The starting design is a nanobody that lies across several strands of a nickel transport protein from Kryptobacter tengchongensis, touching them with all three CDR loops and part of its framework. Its structure, and every outcome described here, is computed rather than measured.

Target sequence: MRVKFKKVLNQRLEIILFKNPFSLKIGDEVEAQVLFEGKPLVNKTVMLYSLVQGKVFEQDVKTDKNGVAKFKINNSGFHLIRLVHLRRCEKCSDADWESFWASFSFEIQQR

Starting nanobody: QVQLQESGGGLVQPGGSLRLSCAASGTLANSILLGWYRQAPGKERELVASITSGGRTEYAESVEGRFTISRDNVKNTLYLQMNSLKPEDTAMYYCRDFTFDSWGQGTQVTVSS

Predicted complex (target, then binder):
Amino acid sequence: MRVKFKKVLNQRLEIILFKNPFSLKIGDEVEAQVLFEGKPLVNKTVMLYSLVQGKVFEQDVKTDKNGVAKFKINNSGFHLIRLVHLRRCEKCSDADWESFWASFSFEIQQR
Amino acid sequence: QVQLQESGGGLVQPGGSLRLSCAASGTLANSILLGWYRQAPGKERELVASITSGGRTEYAESVEGRFTISRDNVKNTLYLQMNSLKPEDTAMYYCRDFTFDSWGQGTQVTVSS
Repeated sequence: MRVKFKKVLNQRLEIILFKNPFSLKIGDEVEAQVLFEGKPLVNKTVMLYSLVQGKVFEQDVKTDKNGVAKFKINNSGFHLIRLVHLRRCEKCSDADWESFWASFSFEIQQR
Repeated sequence: QVQLQESGGGLVQPGGSLRLSCAASGTLANSILLGWYRQAPGKERELVASITSGGRTEYAESVEGRFTISRDNVKNTLYLQMNSLKPEDTAMYYCRDFTFDSWGQGTQVTVSS
């Protein structure tokens, strides 16, 4: 059985941070709300990757009833929040599934 | 979903060089973070090098100064230049696109006299 996918990159899937990422420090919790077409996505896995001195650290968190994922900031350096949302498209002429991708990157300074 | 395919692995003597390529089936222009991992037999997969869309690179301490990661968004290809290879660099090497959570199938690098 063949399953067809297409990637949708327009802004129907959004990540919104509740705090200015330039104000975040090690030890803070960052809250990221996920909206799909303006509505919270509930119980969806969201990933945080952080890079420190050539090592990557990962956190998987599920969104709550308000579409909010909470991540702990454990290190300085580059951070990337990302997710994918899959939706079946029975009426698409070119695919059986649509994938929607969103990401948000920020830097945590050492001091 | 972007498909990734590594090439360029092989058998090389200590002190030698190899250049790994990771070809993407689609555009890398939206890929914020790309990396190379390696996995030696019996060990966990480890990040070796990463590069952001802004060109910031990071390296594992064990390879810094010897390996160089680069990307070509016109050719949609990620590269790893490996110089001064050592037996401990022997591993299966994988490219990863963190943004779209994609992995390549791997290419074997063997450094042996």

Residues are numbered sequentially along each chain, without an antibody scheme. The binder's I32, L33 and T52 cover a hydrophobic patch formed by target L51, F78 and L80. In CDR2, R56 pairs with target E107, and E58 hydrogen-bonds to the backbone of the target loop at Q53 and G54. In CDR3, R96 reaches target Y49 and the target's own E58, F98 lies against target Y49 and V56, F100 meets target K7 and W101, and D101 pairs with target R82. Each variant is built from and compared with the incumbent, the best design so far.

The first variant, R56K with T99D, is predicted to improve binding. Lysine preserves the salt bridge to target E107. Where T99 only grazed the surface, D99 hydrogen-bonds to target S103 and, through its backbone, to R82. Binder I32 also settles against target S103 and S105, while binder E58 lets go of target Q53. The new bonds at position 99 are a plausible source of the gain, although neither mutation is tested alone. Both are carried forward.

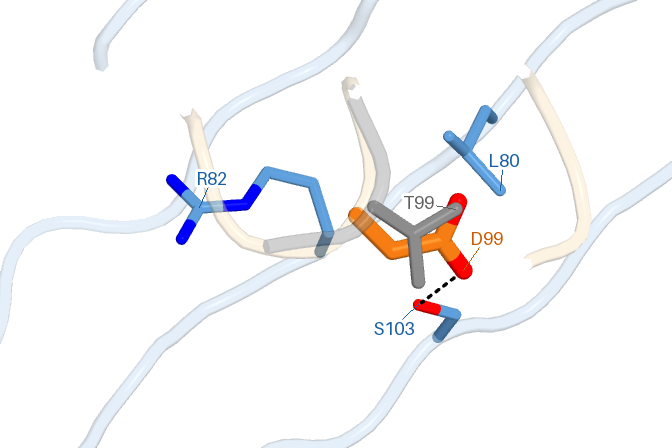
T99D beside target L80, R82 and S103, with the old side chain in gray, the new one in orange and target residues in blue. In every panel, a dashed line is a polar contact in that particular model; the discussion ignores those that don't recur across predictions.

Together, L33I, E58D and Y59N are predicted to weaken binding greatly. In the incumbent, L33 spans target L51, F78 and L80, E58 bonds to the backbone of target G54, and Y59 brushes the same loop. The variant cannot be placed reliably on the target, so its contacts are unknown. Reshaping a hydrophobic side chain while shortening a polar one may loosen both sites at once. The incumbent stays.

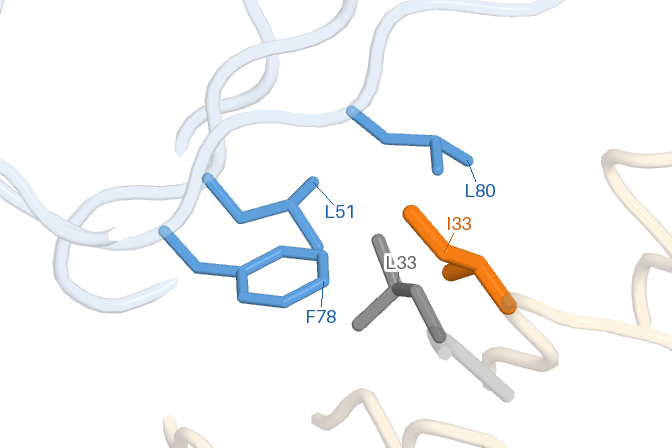
L33I with target L51, F78 and L80.

T52M with D99L is expected to hurt badly and is discarded. The small T52 rests on target F78, where methionine would need more room, and leucine has no side-chain oxygen to continue D99's bond to target S103. Either could explain the loss, but no dependable structure emerges to distinguish them.

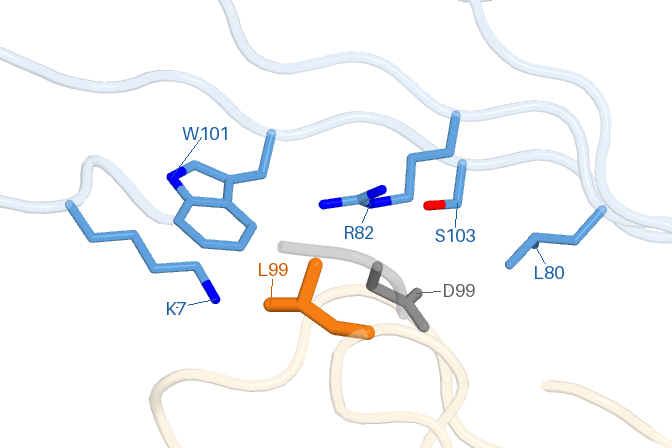
D99L among target K7, L80, R82, W101 and S103.

A variant carrying I32Q, L33I and E58D is predicted to bind better and becomes the incumbent. I32 offered only packing, against target F78, L80, S103 and S105. Glutamine, whose amide both donates and accepts hydrogen bonds, engages the side chains and backbone of both serines. I33 keeps target L80 but gives up L51 and F78. The shorter D58 fits against target V52 and F78 and bonds to the backbone of Q53 as well as G54. Binder L47 and K56 now touch target L51 and F78 respectively, while R96 loses its salt bridge to target E58. Since L33I and E58D fared poorly alongside Y59N, their success here probably depends on gaining Q32, keeping Y59, or both.

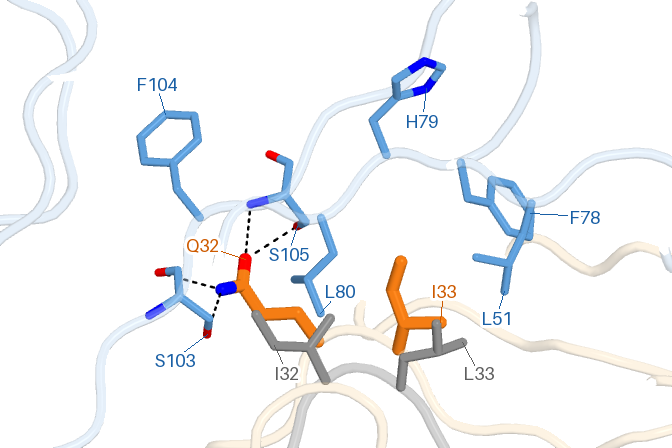
I32Q and L33I with target L51, F78, L80, S103 and S105.

The combination of I33L, Y59E and F100L is predicted to impair binding. L33 regains target L51 and F78 but leaves L80, and nearby packing by binder L47, K56 and D58 is partly lost, although other contacts form. L100 still meets target W101, with an aliphatic surface in place of a ring, and position 59 remains peripheral. These mixed changes point to no single cause, and none of the mutations is kept.

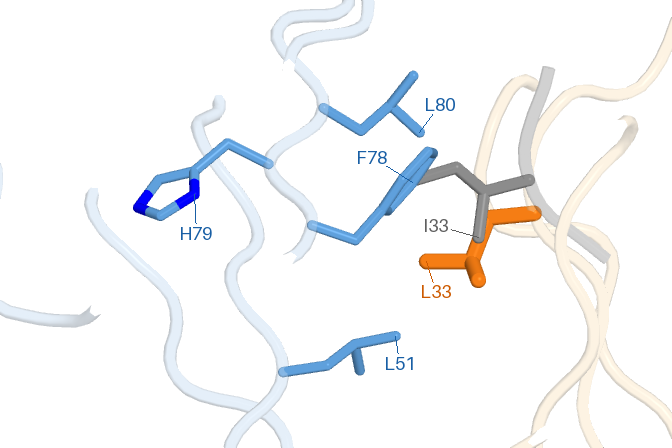
I33L beside target L51, F78, H79 and L80.

With Q32M and K56R, the nanobody is predicted to bind far worse, and the incumbent stands. No trustworthy complex is found. Methionine resembles glutamine in length but cannot reproduce its bonds to target S103 and S105. Arginine paired with target E107 in the starting design, much as K56 does, so the missing amide is the likelier cause.

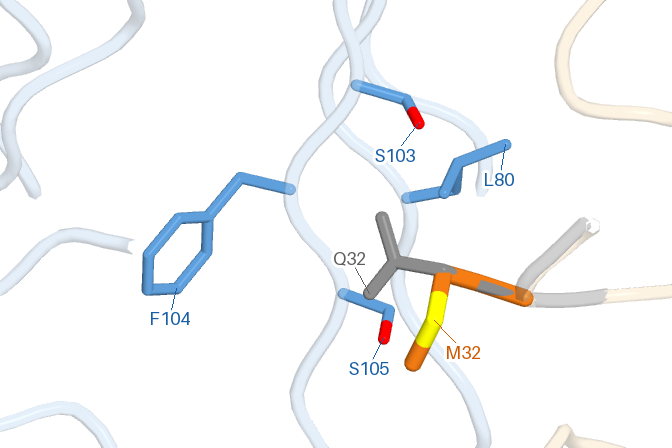
Q32M, laid onto the incumbent's pose, near target L80, S103, F104 and S105.

R96L and F98L together are predicted to weaken binding sharply and are set aside. In the incumbent, R96 hydrogen-bonds to target Y49, and the ring of F98 lies against target Y49 and L51. Leucines supply neither the polar group nor the flat aromatic face, which may be why the variant finds no convincing placement.

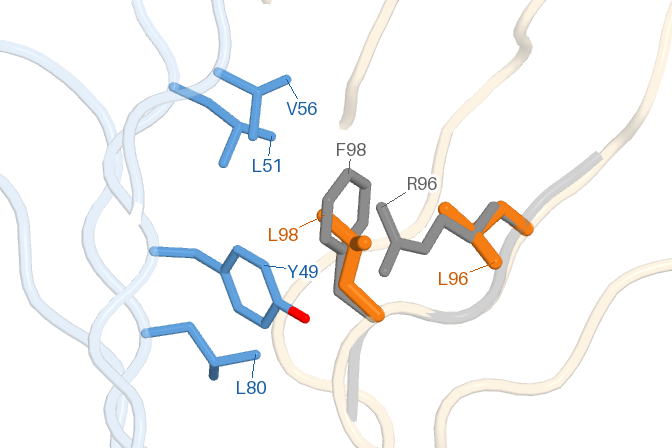
F98L and R96L, superimposed on the incumbent's pose, with target Y49, L51, V56 and L80.

S50Y with Y59N is expected to hurt and is not retained. The small S50 sat against target F78, whereas tyrosine reaches toward L51 and G54. N59, like Y59, hardly meets the target loop. Farther away, Q32 loses its bonds to the backbone of target S103 and S105. This suggests that bulk at position 50 shifts the binder enough to disturb hydrogen bonds, which are sensitive to distance and angle.

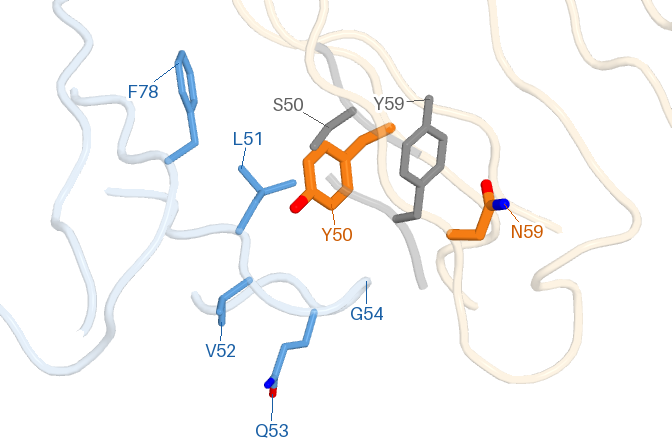
S50Y and Y59N with target L51, V52, Q53, G54 and F78.

Q32S, D58I and D101Y are predicted to impair binding severely, leaving the incumbent in place. Serine is probably too short to match Q32's reach to target S103 and S105, and an isoleucine side chain cannot bond to the target loop as D58 does. D101 makes only marginal contact at this stage. With no reliable model of the complex, these explanations remain inferences.

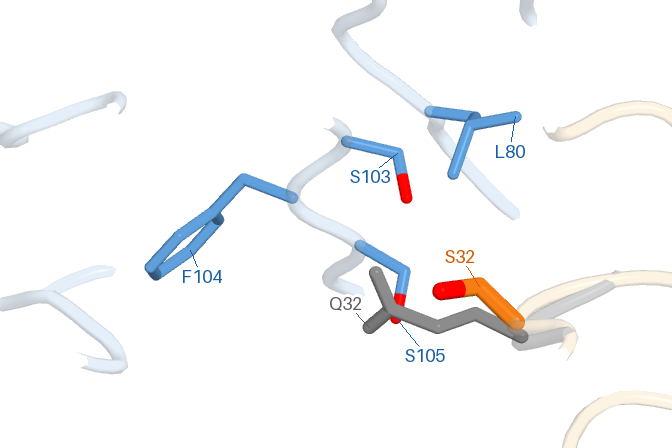
Q32S, placed in the incumbent's pose, beside target L80, S103, F104 and S105.

The variant with T57G, D58W and F100Y is predicted to bind much worse and is dropped. Its position on the target is uncertain. Tryptophan puts a large ring where the compact D58 meets the backbone of target Q53 and G54, a likely mismatch. Added flexibility at the nearly uninvolved position 57, or a new hydroxyl near target W101, could also contribute.

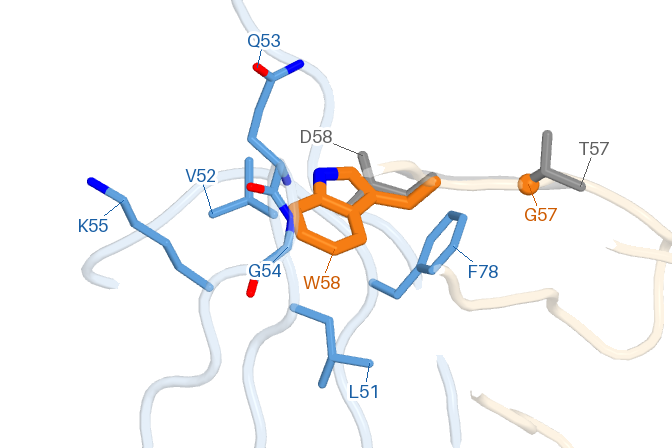
D58W and T57G, laid onto the incumbent's pose, with target V52, Q53, G54 and F78.

G55L with R96Y is predicted to strengthen binding, and both mutations join the incumbent. Position 96 exchanges a hydrogen bond to target Y49 for one to R82. Binder D101 recovers its salt bridge to target R82 and presses against R82 and W101. In return, F98 leaves target Y49 and D99 loses its backbone bond to target R82. Removing a positive charge near the target's arginine may let CDR3 gather around it. Position 55 makes no lasting contact before or after, so any contribution from leucine is unexplained.

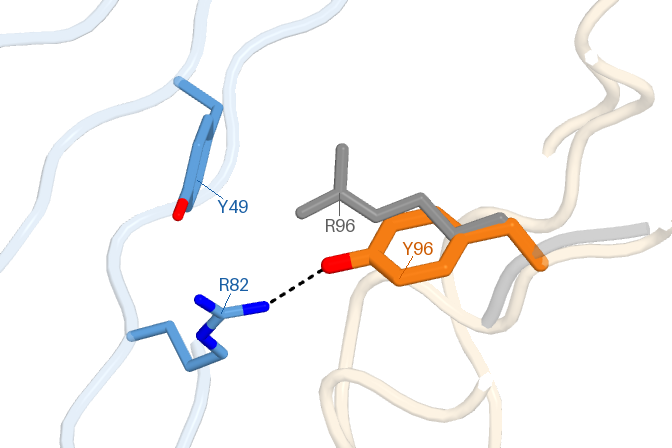
R96Y with target Y49 and R82.

Introducing S50K, T52D and F98L is expected to hurt greatly, so the incumbent is unchanged. S50 and T52 both touch target F78, and charged replacements would probably be costly to bury against its ring. F98L also removes the aromatic group resting on target L51. The variant yields no credible structure in which to separate these effects.

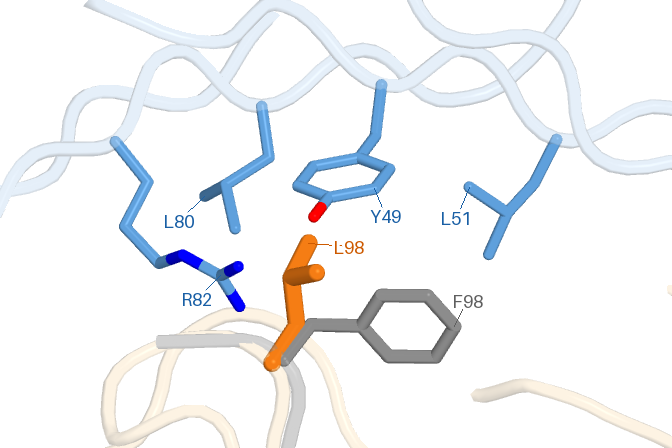
F98L, superimposed on the incumbent's pose, among target Y49, L51, L80 and R82.

Q32T, T57Y and F100V are predicted to weaken binding drastically and are rejected. Threonine is polar but probably too short for Q32's bonds to the target serines. Valine offers target W101 less surface than phenylalanine, and tyrosine adds bulk where T57 skims target F78. The new contacts cannot be assigned with confidence.

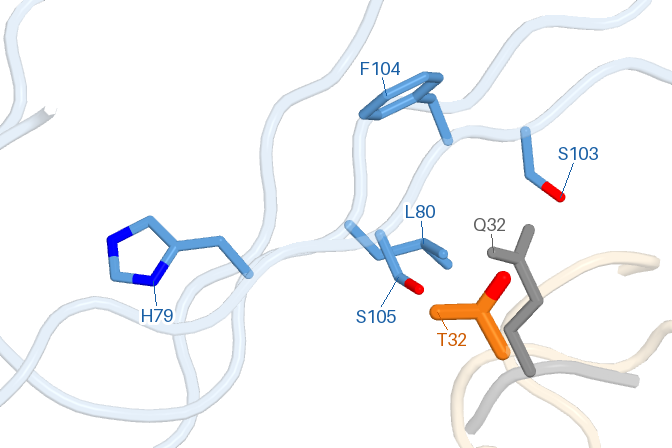
Q32T, laid onto the incumbent's pose, near target H79, L80, S103 and S105.

With Y59R, F98G and F100E, the design is predicted to bind far worse, and the incumbent holds. Y59 is peripheral, but F98 and F100 cover target L51 and W101. Deleting one ring and replacing the other with a charge plausibly strips CDR3 of much of its hydrophobic contact, and no well-defined complex results.

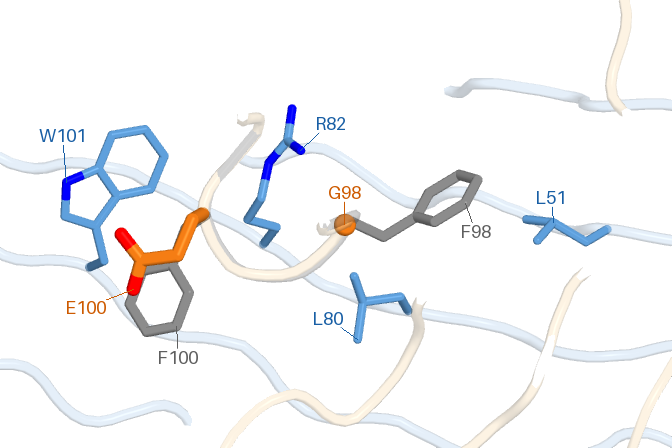
F98G and F100E, placed in the incumbent's pose, with target L51, L80, R82 and W101.

S50V paired with K56F is predicted to impair binding heavily, and neither is kept. Both original residues touch target F78, but K56 also pairs its charged tip with target E107. Phenylalanine cannot form that salt bridge, and the branched valine may crowd position 50. The variant's placement is too uncertain to tell which matters more.

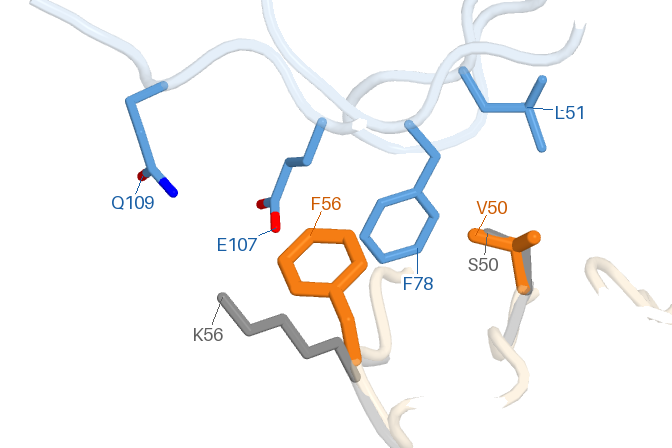
K56F and S50V, superimposed on the incumbent's pose, with target L51, F78, E107 and Q109.

Q32I and Y96R, which restore two starting residues, are predicted to make binding much worse and are discarded. They remove the side chains that bond to target S103, S105 and R82, and no reliable complex remains. R96 was tolerated in an earlier incumbent containing Q32, so suspicion falls mainly on position 32. Both variants that combine I32 with I33 and D58 fare very poorly, suggesting that this pair relies on the glutamine.

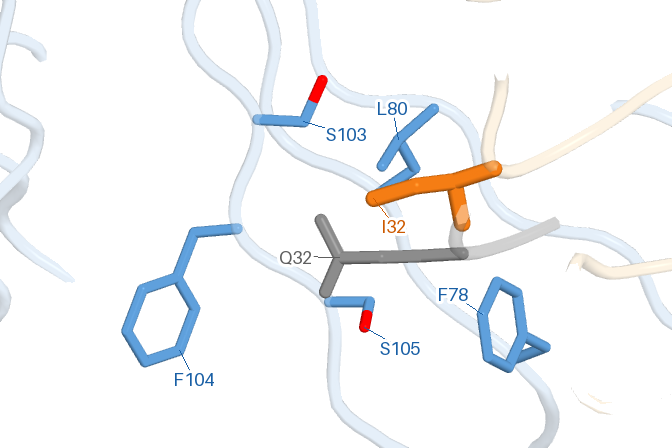
Q32I beside target F78, L80, S103, F104 and S105.

The best design overall carries I32Q, L33I, G55L, R56K, E58D, R96Y and T99D. It is predicted to bind far better than the starting nanobody, with a confidently modelled interface.

Final nanobody: QVQLQESGGGLVQPGGSLRLSCAASGTLANSQILGWYRQAPGKERELVASITSGLKTDYAESVEGRFTISRDNVKNTLYLQMNSLKPEDTAMYYCYDFDFDSWGQGTQVTVSS

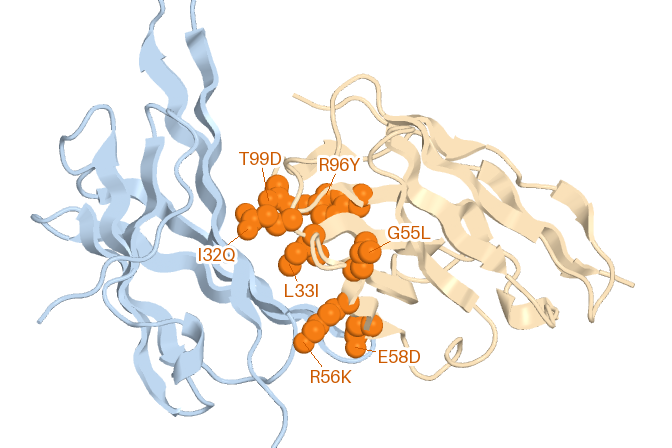
The whole final complex, with the target in pale blue, the binder in pale orange and side chains that differ from the start as orange spheres.

The predictions favor a binder that covers target L51, F78, L80 and W101 and surrounds that packing with polar groups of suitable reach. Binder I33, L47, F98 and F100 supply the hydrophobic surface, helped by small, neutral residues at 50 and 52. The polar contacts come from glutamine at 32 for target S103 and S105, aspartate at 99 for S103, aspartate at 58 for the target loop backbone, and a positive side chain at 56 for E107. Around target R82, the preferred partners are tyrosine at 96 and aspartate at 101.

Because the mutations come in groups, the cautions for individual positions are inferences. The predictions disfavor shortening Q32 or making it nonpolar, adding bulk or charge at 50 and 52, placing hydrophobic residues at 56, 58 or 99, and giving up the aromatic rings at 98 and 100.